A binder for this site on ribosomal RNA large subunit methyltransferase H, from unclassified Euryarchaeota, faces a mixed surface: it has to cover hydrophobic side chains on helices and loops while accommodating the acidic and basic groups around them. All structures and binding outcomes here are computed, not measured.

The target sequence is: MGRVVVHIDSKPKNRSISSIIDDYRERLLPRGITLNVHGSSSGIEGYESEISGLSGNLVILDQRGTSMSSREMAAWMDSIQLSSETTHLAVGPHQGFSENVKQNADKTISLSRLTLTHEMSAALLMEQLYRATEINRGTAYHKD

The starting binder, a nanobody, is: EVQLVESGGGLVQAGGSLRLSCVASGITISSSFIAWYRQPPGNERDWVATILRKYTIYADSVKGRFTVSRDNAKNTLYLQMNSLEPEDTATYYCWDFYHEIWGQGTLVTVSS

Backbone model:
Amino acid sequence: MGRVVVHIDSKPKNRSISSIIDDYRERLLPRGITLNVHGSSSGIEGYESEISGLSGNLVILDQRGTSMSSREMAAWMDSIQLSSETTHLAVGPHQGFSENVKQNADKTISLSRLTLTHEMSAALLMEQLYRATEINRGTAYHKD
Amino acid sequence: EVQLVESGGGLVQAGGSLRLSCVASGITISSSFIAWYRQPPGNERDWVATILRKYTIYADSVKGRFTVSRDNAKNTLYLQMNSLEPEDTATYYCWDFYHEIWGQGTLVTVSS
Repeated sequence: MGRVVVHIDSKPKNRSISSIIDDYRERLLPRGITLNVHGSSSGIEGYESEISGLSGNLVILDQRGTSMSSREMAAWMDSIQLSSETTHLAVGPHQGFSENVKQNADKTISLSRLTLTHEMSAALLMEQLYRATEINRGTAYHKD
Repeated sequence: EVQLVESGGGLVQAGGSLRLSCVASGITISSSFIAWYRQPPGNERDWVATILRKYTIYADSVKGRFTVSRDNAKNTLYLQMNSLEPEDTATYYCWDFYHEIWGQGTLVTVSS
């Protein structure tokens, strides 16, 4: 089973963003998508060290990465969940990922042409993953 | 087709208030992922506030002064701007994250 694990470097400080992430976290859990909130005290080096040590595929978010439509995201999610490997989707820390992480990631994707804070990027990712799973299940969520 | 049309901009003195509207067509505001952005003269567009379904999020620079609301019957998103400062002078835009569409913008000028 191809598990999908989303990683963020710390708990969101913005309460509205935290609420969004928690809502979609609960909705995504039965869909095989989990969220790992790392410790804020480990710093950027600690977070990047943990991310670099993960087994499976490492996908990072970066504004210059590959963009996907909602339909493309849904197809991609379907393919990676059918694979035998775990896929890790990592949101960059406050300052973004170092060049070492960017160069060593298996894939880099972009969620928006606009520059987003790391907390907003996390919320957008969780919502986009849920939207993708709803497309794959044929619900009306994405059609509204 | 999806369209966003902003209105309500104008000239206002510092300390004043102004309400902007973003009328949507081709999408349903209540189920949309929409943000307000602003572009000060000669600068890049800055994020102001986001509405995602029932959730609202504000930039620190406007929190407590600006409020997003919507009228589902009119398919319209509002930005209530209070305690305006000259640095709030900008063209204000709606952005729809799902379709990546801007409106044409509405100009707000805050004079001292």

Residues are numbered sequentially along each chain, without an antibody numbering scheme. Each variant is compared with the parent, the best design up to that point.

The first variant combines S31->T and S32->T in CDR1 with Y98->I in CDR3. S31 hydrogen-bonds to the backbone of target D144, S32 has no lasting contact, and Y98 hydrogen-bonds to target E127 and R131. The predicted hold is tighter, and this becomes the parent. T31 now hydrogen-bonds through its backbone to target R131, which T32 grazes and I98 rests against. Binder F33 gains contact with target E127, and binder F97 with target L124. Removing the bulky tyrosine may let these rings settle closer, though no replacement is isolated.

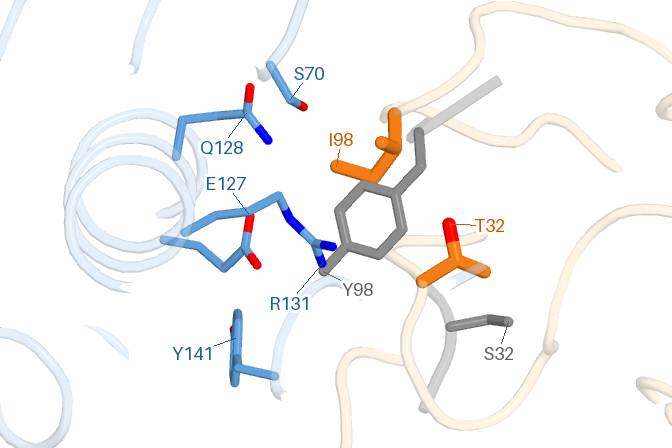
Y98->I and S32->T near target E127, Q128 and R131, with old side chains gray, new ones orange and target residues blue. Only one of the repeated predictions is pictured each time, with dashes for its possible hydrogen bonds; the discussion ignores those that don't recur across predictions.

Next is Y55->D in CDR2, where the tyrosine lies across target S19, I20 and D23 and hydrogen-bonds to D23. Predicted binding is far down against the parent, and no reliable pose emerges. Aspartate probably gives up the cover over I20 while bringing a negative charge toward D23.

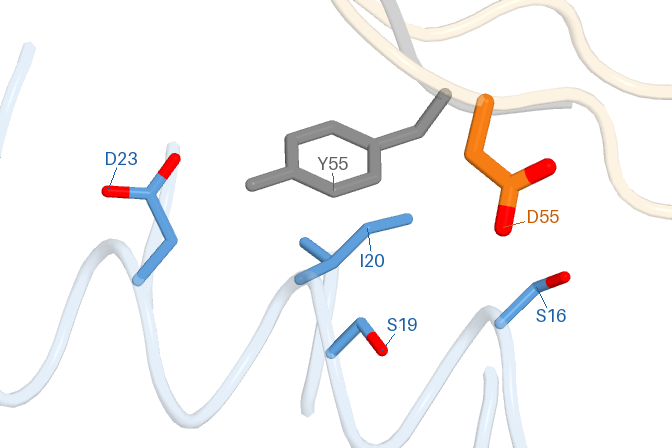
Y55->D laid onto the parent's pose, beside target S19, I20 and D23.

T31->V, L52->K and W95->Y come together. T31 makes its backbone hydrogen bond to target R131, L52 in CDR2 touches target Y24 and E127, and W95 in CDR3 leans on target R113 and L114. With these installed, the model predicts a much inferior binder and cannot place it with certainty. Burying a lysine or shrinking the ring over L114 could each be costly.

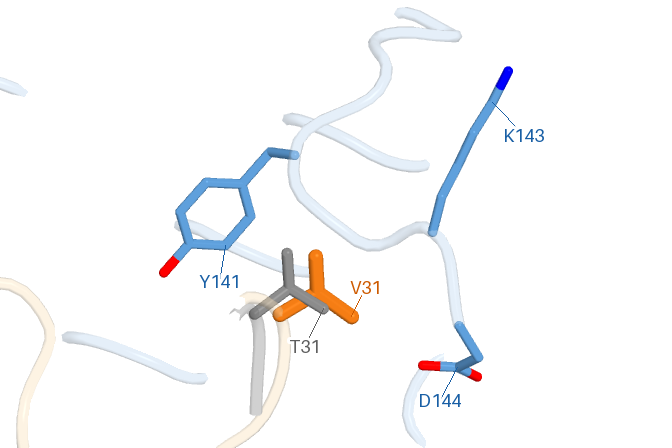
T31->V laid onto the parent's pose, near target Y141, K143 and D144.

I57->V trims a CDR2 side chain that touches target I17, I20 and M120. The computed hold is tighter, so valine is carried forward. It sits against target S16 and I17, no longer reaching I20 or M120. The smaller branched residue may seat more comfortably against this helix.

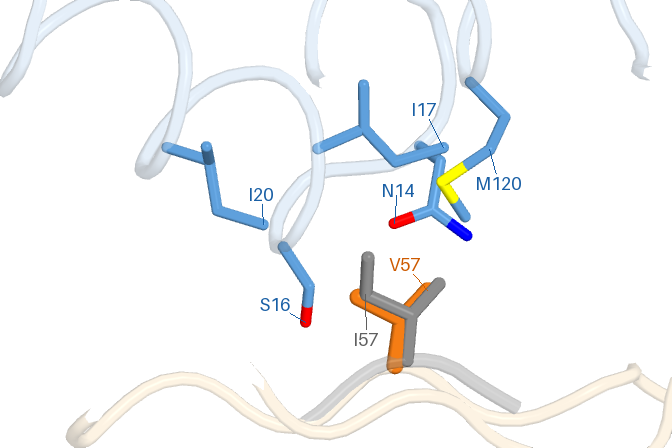
I57->V among target S16, I17, I20 and M120.

Another variant has T50->Y, R53->P and E100->D. T50 brushes target M120, R53 in CDR2 lies against target Y141 and hydrogen-bonds to its backbone, and E100 in CDR3 hydrogen-bonds with target R113. Modelled binding falls far below the parent's, and the binder shifts. Y50 reaches target L116 and M120 and D100 forms a salt bridge with R113, but P53 only skims its neighbors. Binder F33, Y37 and W47 lose target E127, L114 and M120 respectively, while binder K54 approaches the like-charged target R27. The new contacts apparently do not repay the disturbance.

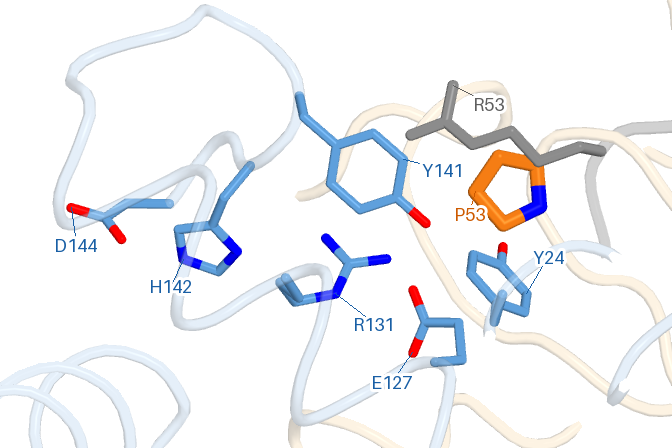
R53->P near target Y24, E127, R131 and Y141.

L52->P replaces the leucine lying against target Y24 and E127. This is expected to be a far inferior binder, and its placement is uncertain. Proline has less reach and constrains the backbone, so it may both leave a gap and distort CDR2.

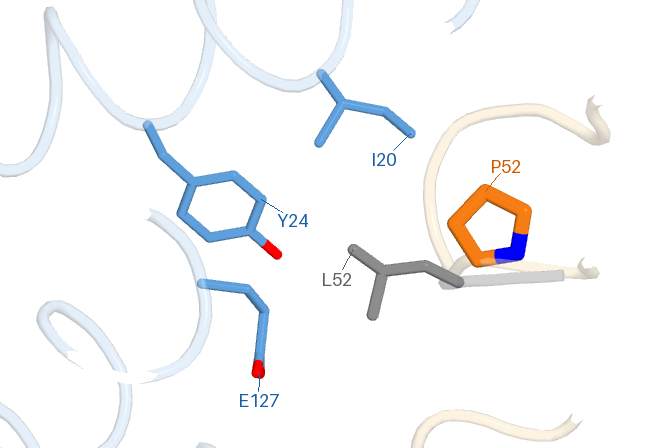
L52->P laid onto the parent's pose, beside target I20, Y24 and E127.

R53->I, Y55->A and V57->I alter the CDR2 residues meeting target Y141, S19/I20/D23 and S16/I17 respectively. The predicted hold is much looser, with no dependable pose. Losing the side-chain hydrogen bonding at both 53 and 55 is a plausible cause, and isoleucine at 57 has already fared worse than valine.

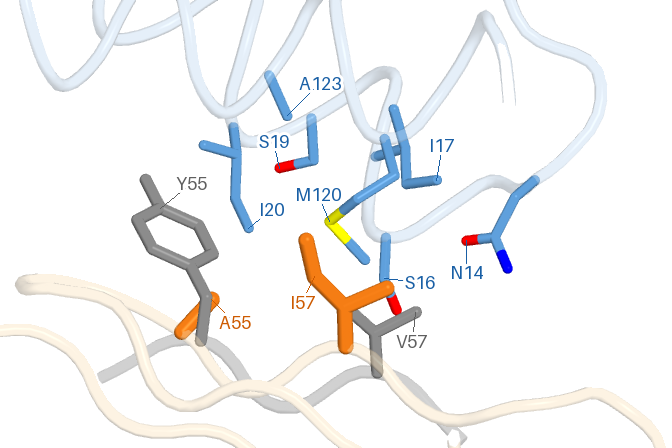
V57->I and Y55->A near target S16, I17, S19 and I20.

R53->K keeps the positive charge at the position bonded to the backbone of target Y141. Computed binding is far below the parent's, and the model finds no convincing arrangement. Charge alone seems insufficient: arginine's longer reach and flat, multi-donor guanidinium group may be what is needed.

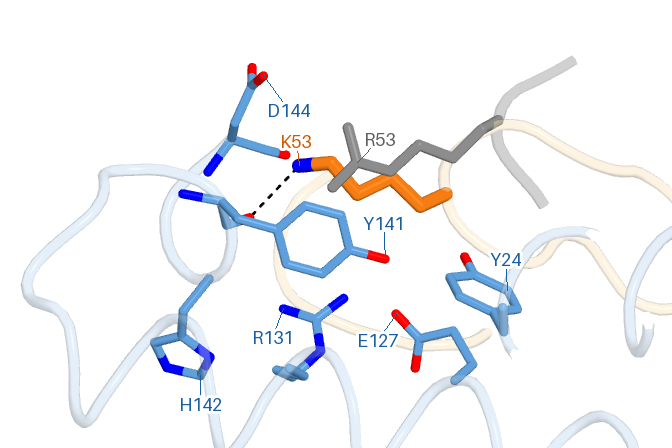
R53->K near target Y24, E127 and Y141.

T56->D changes a CDR2 residue whose backbone hydrogen-bonds to target S16. The prediction is a much inferior binder, lacking a trustworthy pose. The contacts do not explain this, since aspartate could make the same backbone bond; the loop's shape may be affected.

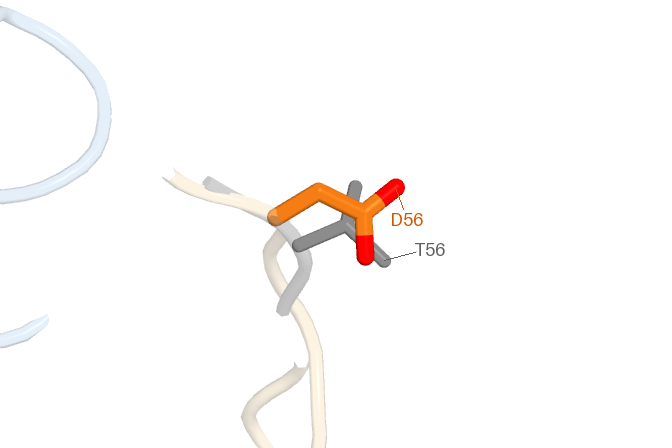
T56->D, with no target residue close enough to be drawn.

T31->S, R53->Y and F97->M follow. T31 and R53 hydrogen-bond to target R131 and Y141 respectively, and F97 in CDR3 covers target L116 and L124. The modelled hold is much looser and the pose unresolved. Losing the arginine could suffice, though flexible methionine may also cover the leucines less well than a ring.

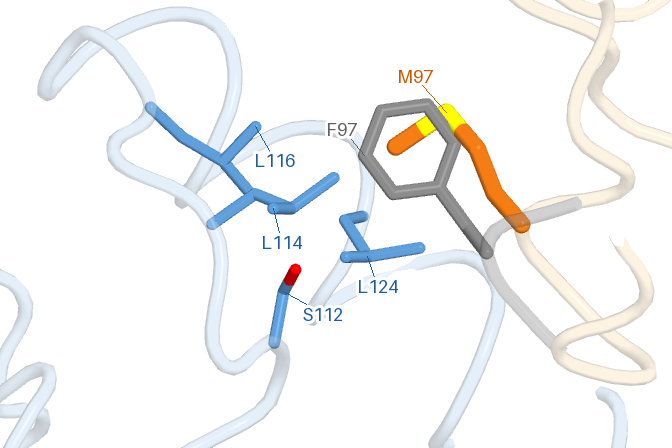
F97->M near target L114, L116 and L124.

T31->G, R53->E and Y55->E replace the binder's hydrogen-bond partners for target R131, Y141 and D23 respectively. Predicted binding drops far below the parent's, without a credible pose. The glutamates would lie near target D23 and E127, so repulsion may compound the lost contacts.

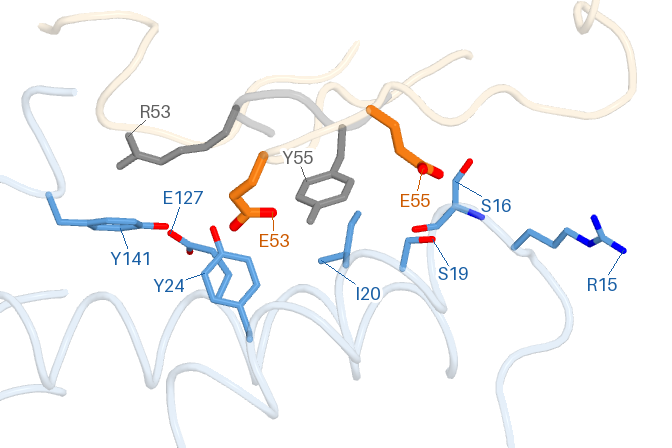
Y55->E and R53->E laid onto the parent's pose, near target S19, I20, E127 and Y141.

V57->L lengthens the side chain resting on target S16 and I17. The result is predicted to be an inferior binder. Leucine keeps those contacts and adds target I20 and M120, but binder L52 loses target Y24. Both leucine and isoleucine reach I20 and both trail valine, suggesting that extra bulk here crowds CDR2.

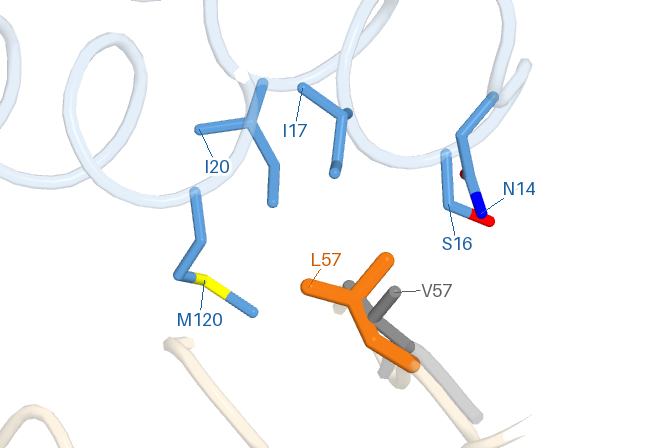
V57->L among target S16, I17, I20 and M120.

T28->D changes a CDR1 residue with no persistent target contact. The predicted hold is much tighter, and this variant becomes the parent. D28 lightly touches target K143, and binder V57 picks up target M120. Attraction to the lysine is plausible, but no salt bridge appears, and so light a contact does not fully explain the gain.

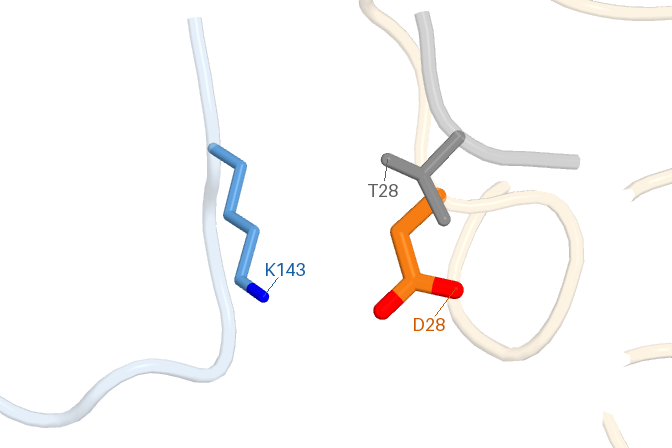
T28->D beside target K143.

T32->S and I34->M in CDR1 arrive with H99->N in CDR3. T32 grazes target R131, I34 makes no regular contact, and H99 hydrogen-bonds to the backbone of target K143. Computed binding is up against the parent, and all three are kept. S32 still grazes R131, while neither M34 nor N99 engages the target consistently. Binder T50 gains contact with target M120, and binder E100 with target R113. The benefit may come indirectly from loop seating and cannot be assigned to one replacement.

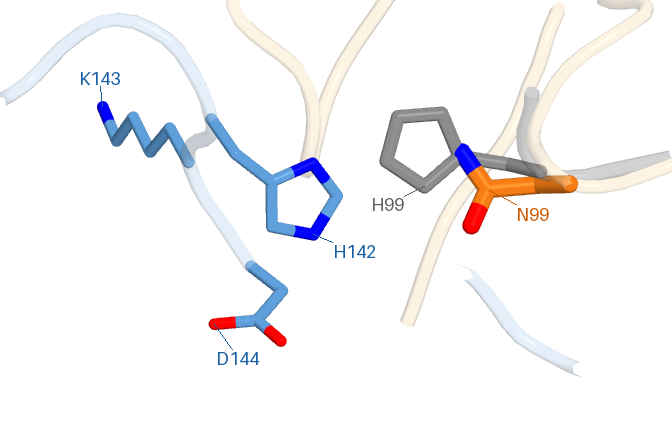
H99->N near target H142, K143 and D144.

F33->L, Y55->L and I98->L put leucine in each of these positions. F33 in CDR1 spans target M120, A123, L124 and E127, Y55 covers target S19, I20 and D23, and I98 meets target Q128 and R131. A far inferior binder is predicted, with no secure placement. Leucine probably cannot match the rings' breadth, and it cannot make Y55's hydrogen bond.

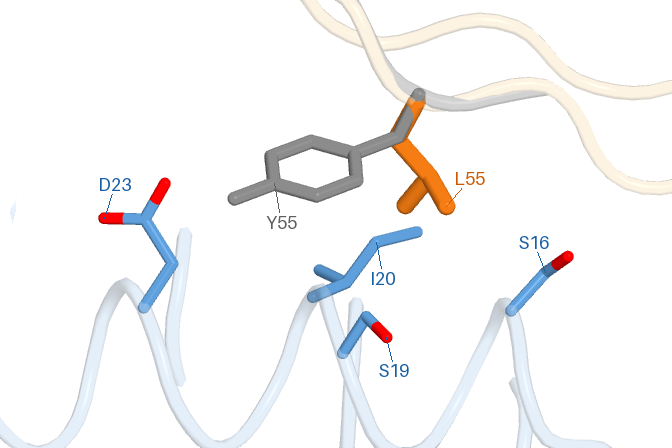
Y55->L laid onto the parent's pose, beside target S19, I20 and D23.

G26->L, F33->Y and F97->L change a CDR1 glycine that brushes target K143, the ring spanning target M120 to E127, and the ring over target L116 and L124. The expected hold is much looser, and the pose is in doubt. A buried hydroxyl at 33, less cover at 97 or lost flexibility at 26 could each contribute.

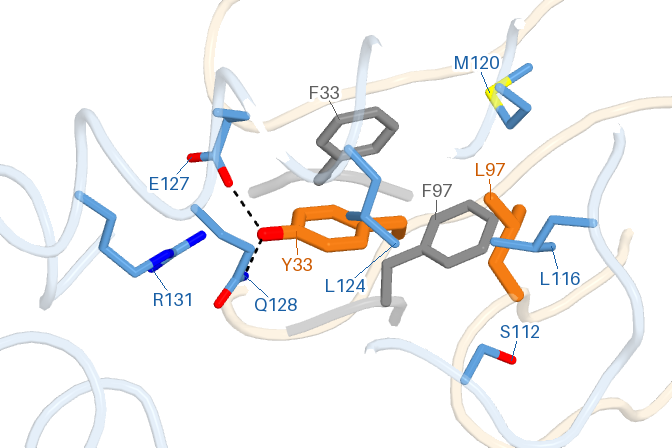
F33->Y and F97->L near target L116, M120, L124 and E127.

The best design overall carries T28->D, S31->T, I34->M, I57->V, Y98->I and H99->N, with position 32 back to serine. It is predicted to bind far better than the start, and its interface is modelled with confidence.

Its sequence is: EVQLVESGGGLVQAGGSLRLSCVASGIDISTSFMAWYRQPPGNERDWVATILRKYTVYADSVKGRFTVSRDNAKNTLYLQMNSLEPEDTATYYCWDFINEIWGQGTLVTVSS

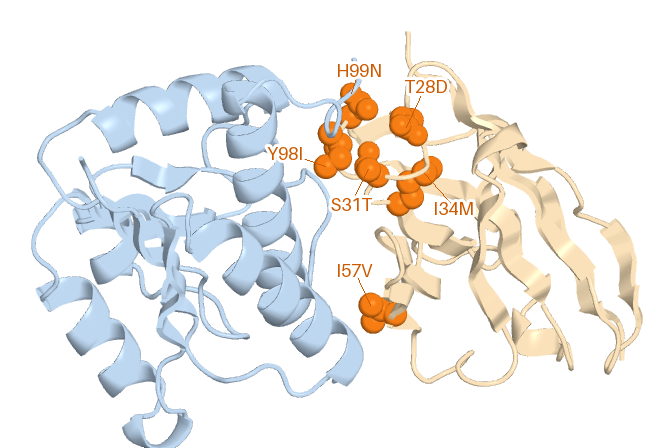
The final complex, target pale blue and binder pale orange, with side chains that differ from the start shown as orange spheres.

The predictions favor aromatic cover for the target's hydrophobic center: binder F33 and F97 over target L116, M120 and L124, binder W47 on M120, and binder Y37, W95 and W102 around target L114. Support for these rings comes from their contacts and, for F33, W95 and F97, from combined replacements only.

Single replacements give firmer evidence in CDR2, favoring leucine at 52, arginine at 53, tyrosine at 55, threonine at 56 and compact valine at 57. In the final model, R53 has traded target Y141 for a salt bridge with target D23 and a hydrogen bond to target Y24, despite lying near target R27. Y55 also bonds to D23 while covering target I20.

At the rim, the predictions favor aspartate at binder 28 near target K143. Binder T31 at target R131 and Y141, I98 at R131 and E100 at R113 complete the edge, though none is tested alone. They argue against aspartate at 55 or 56, proline at 52, lysine in place of R53, and side chains larger than valine at 57.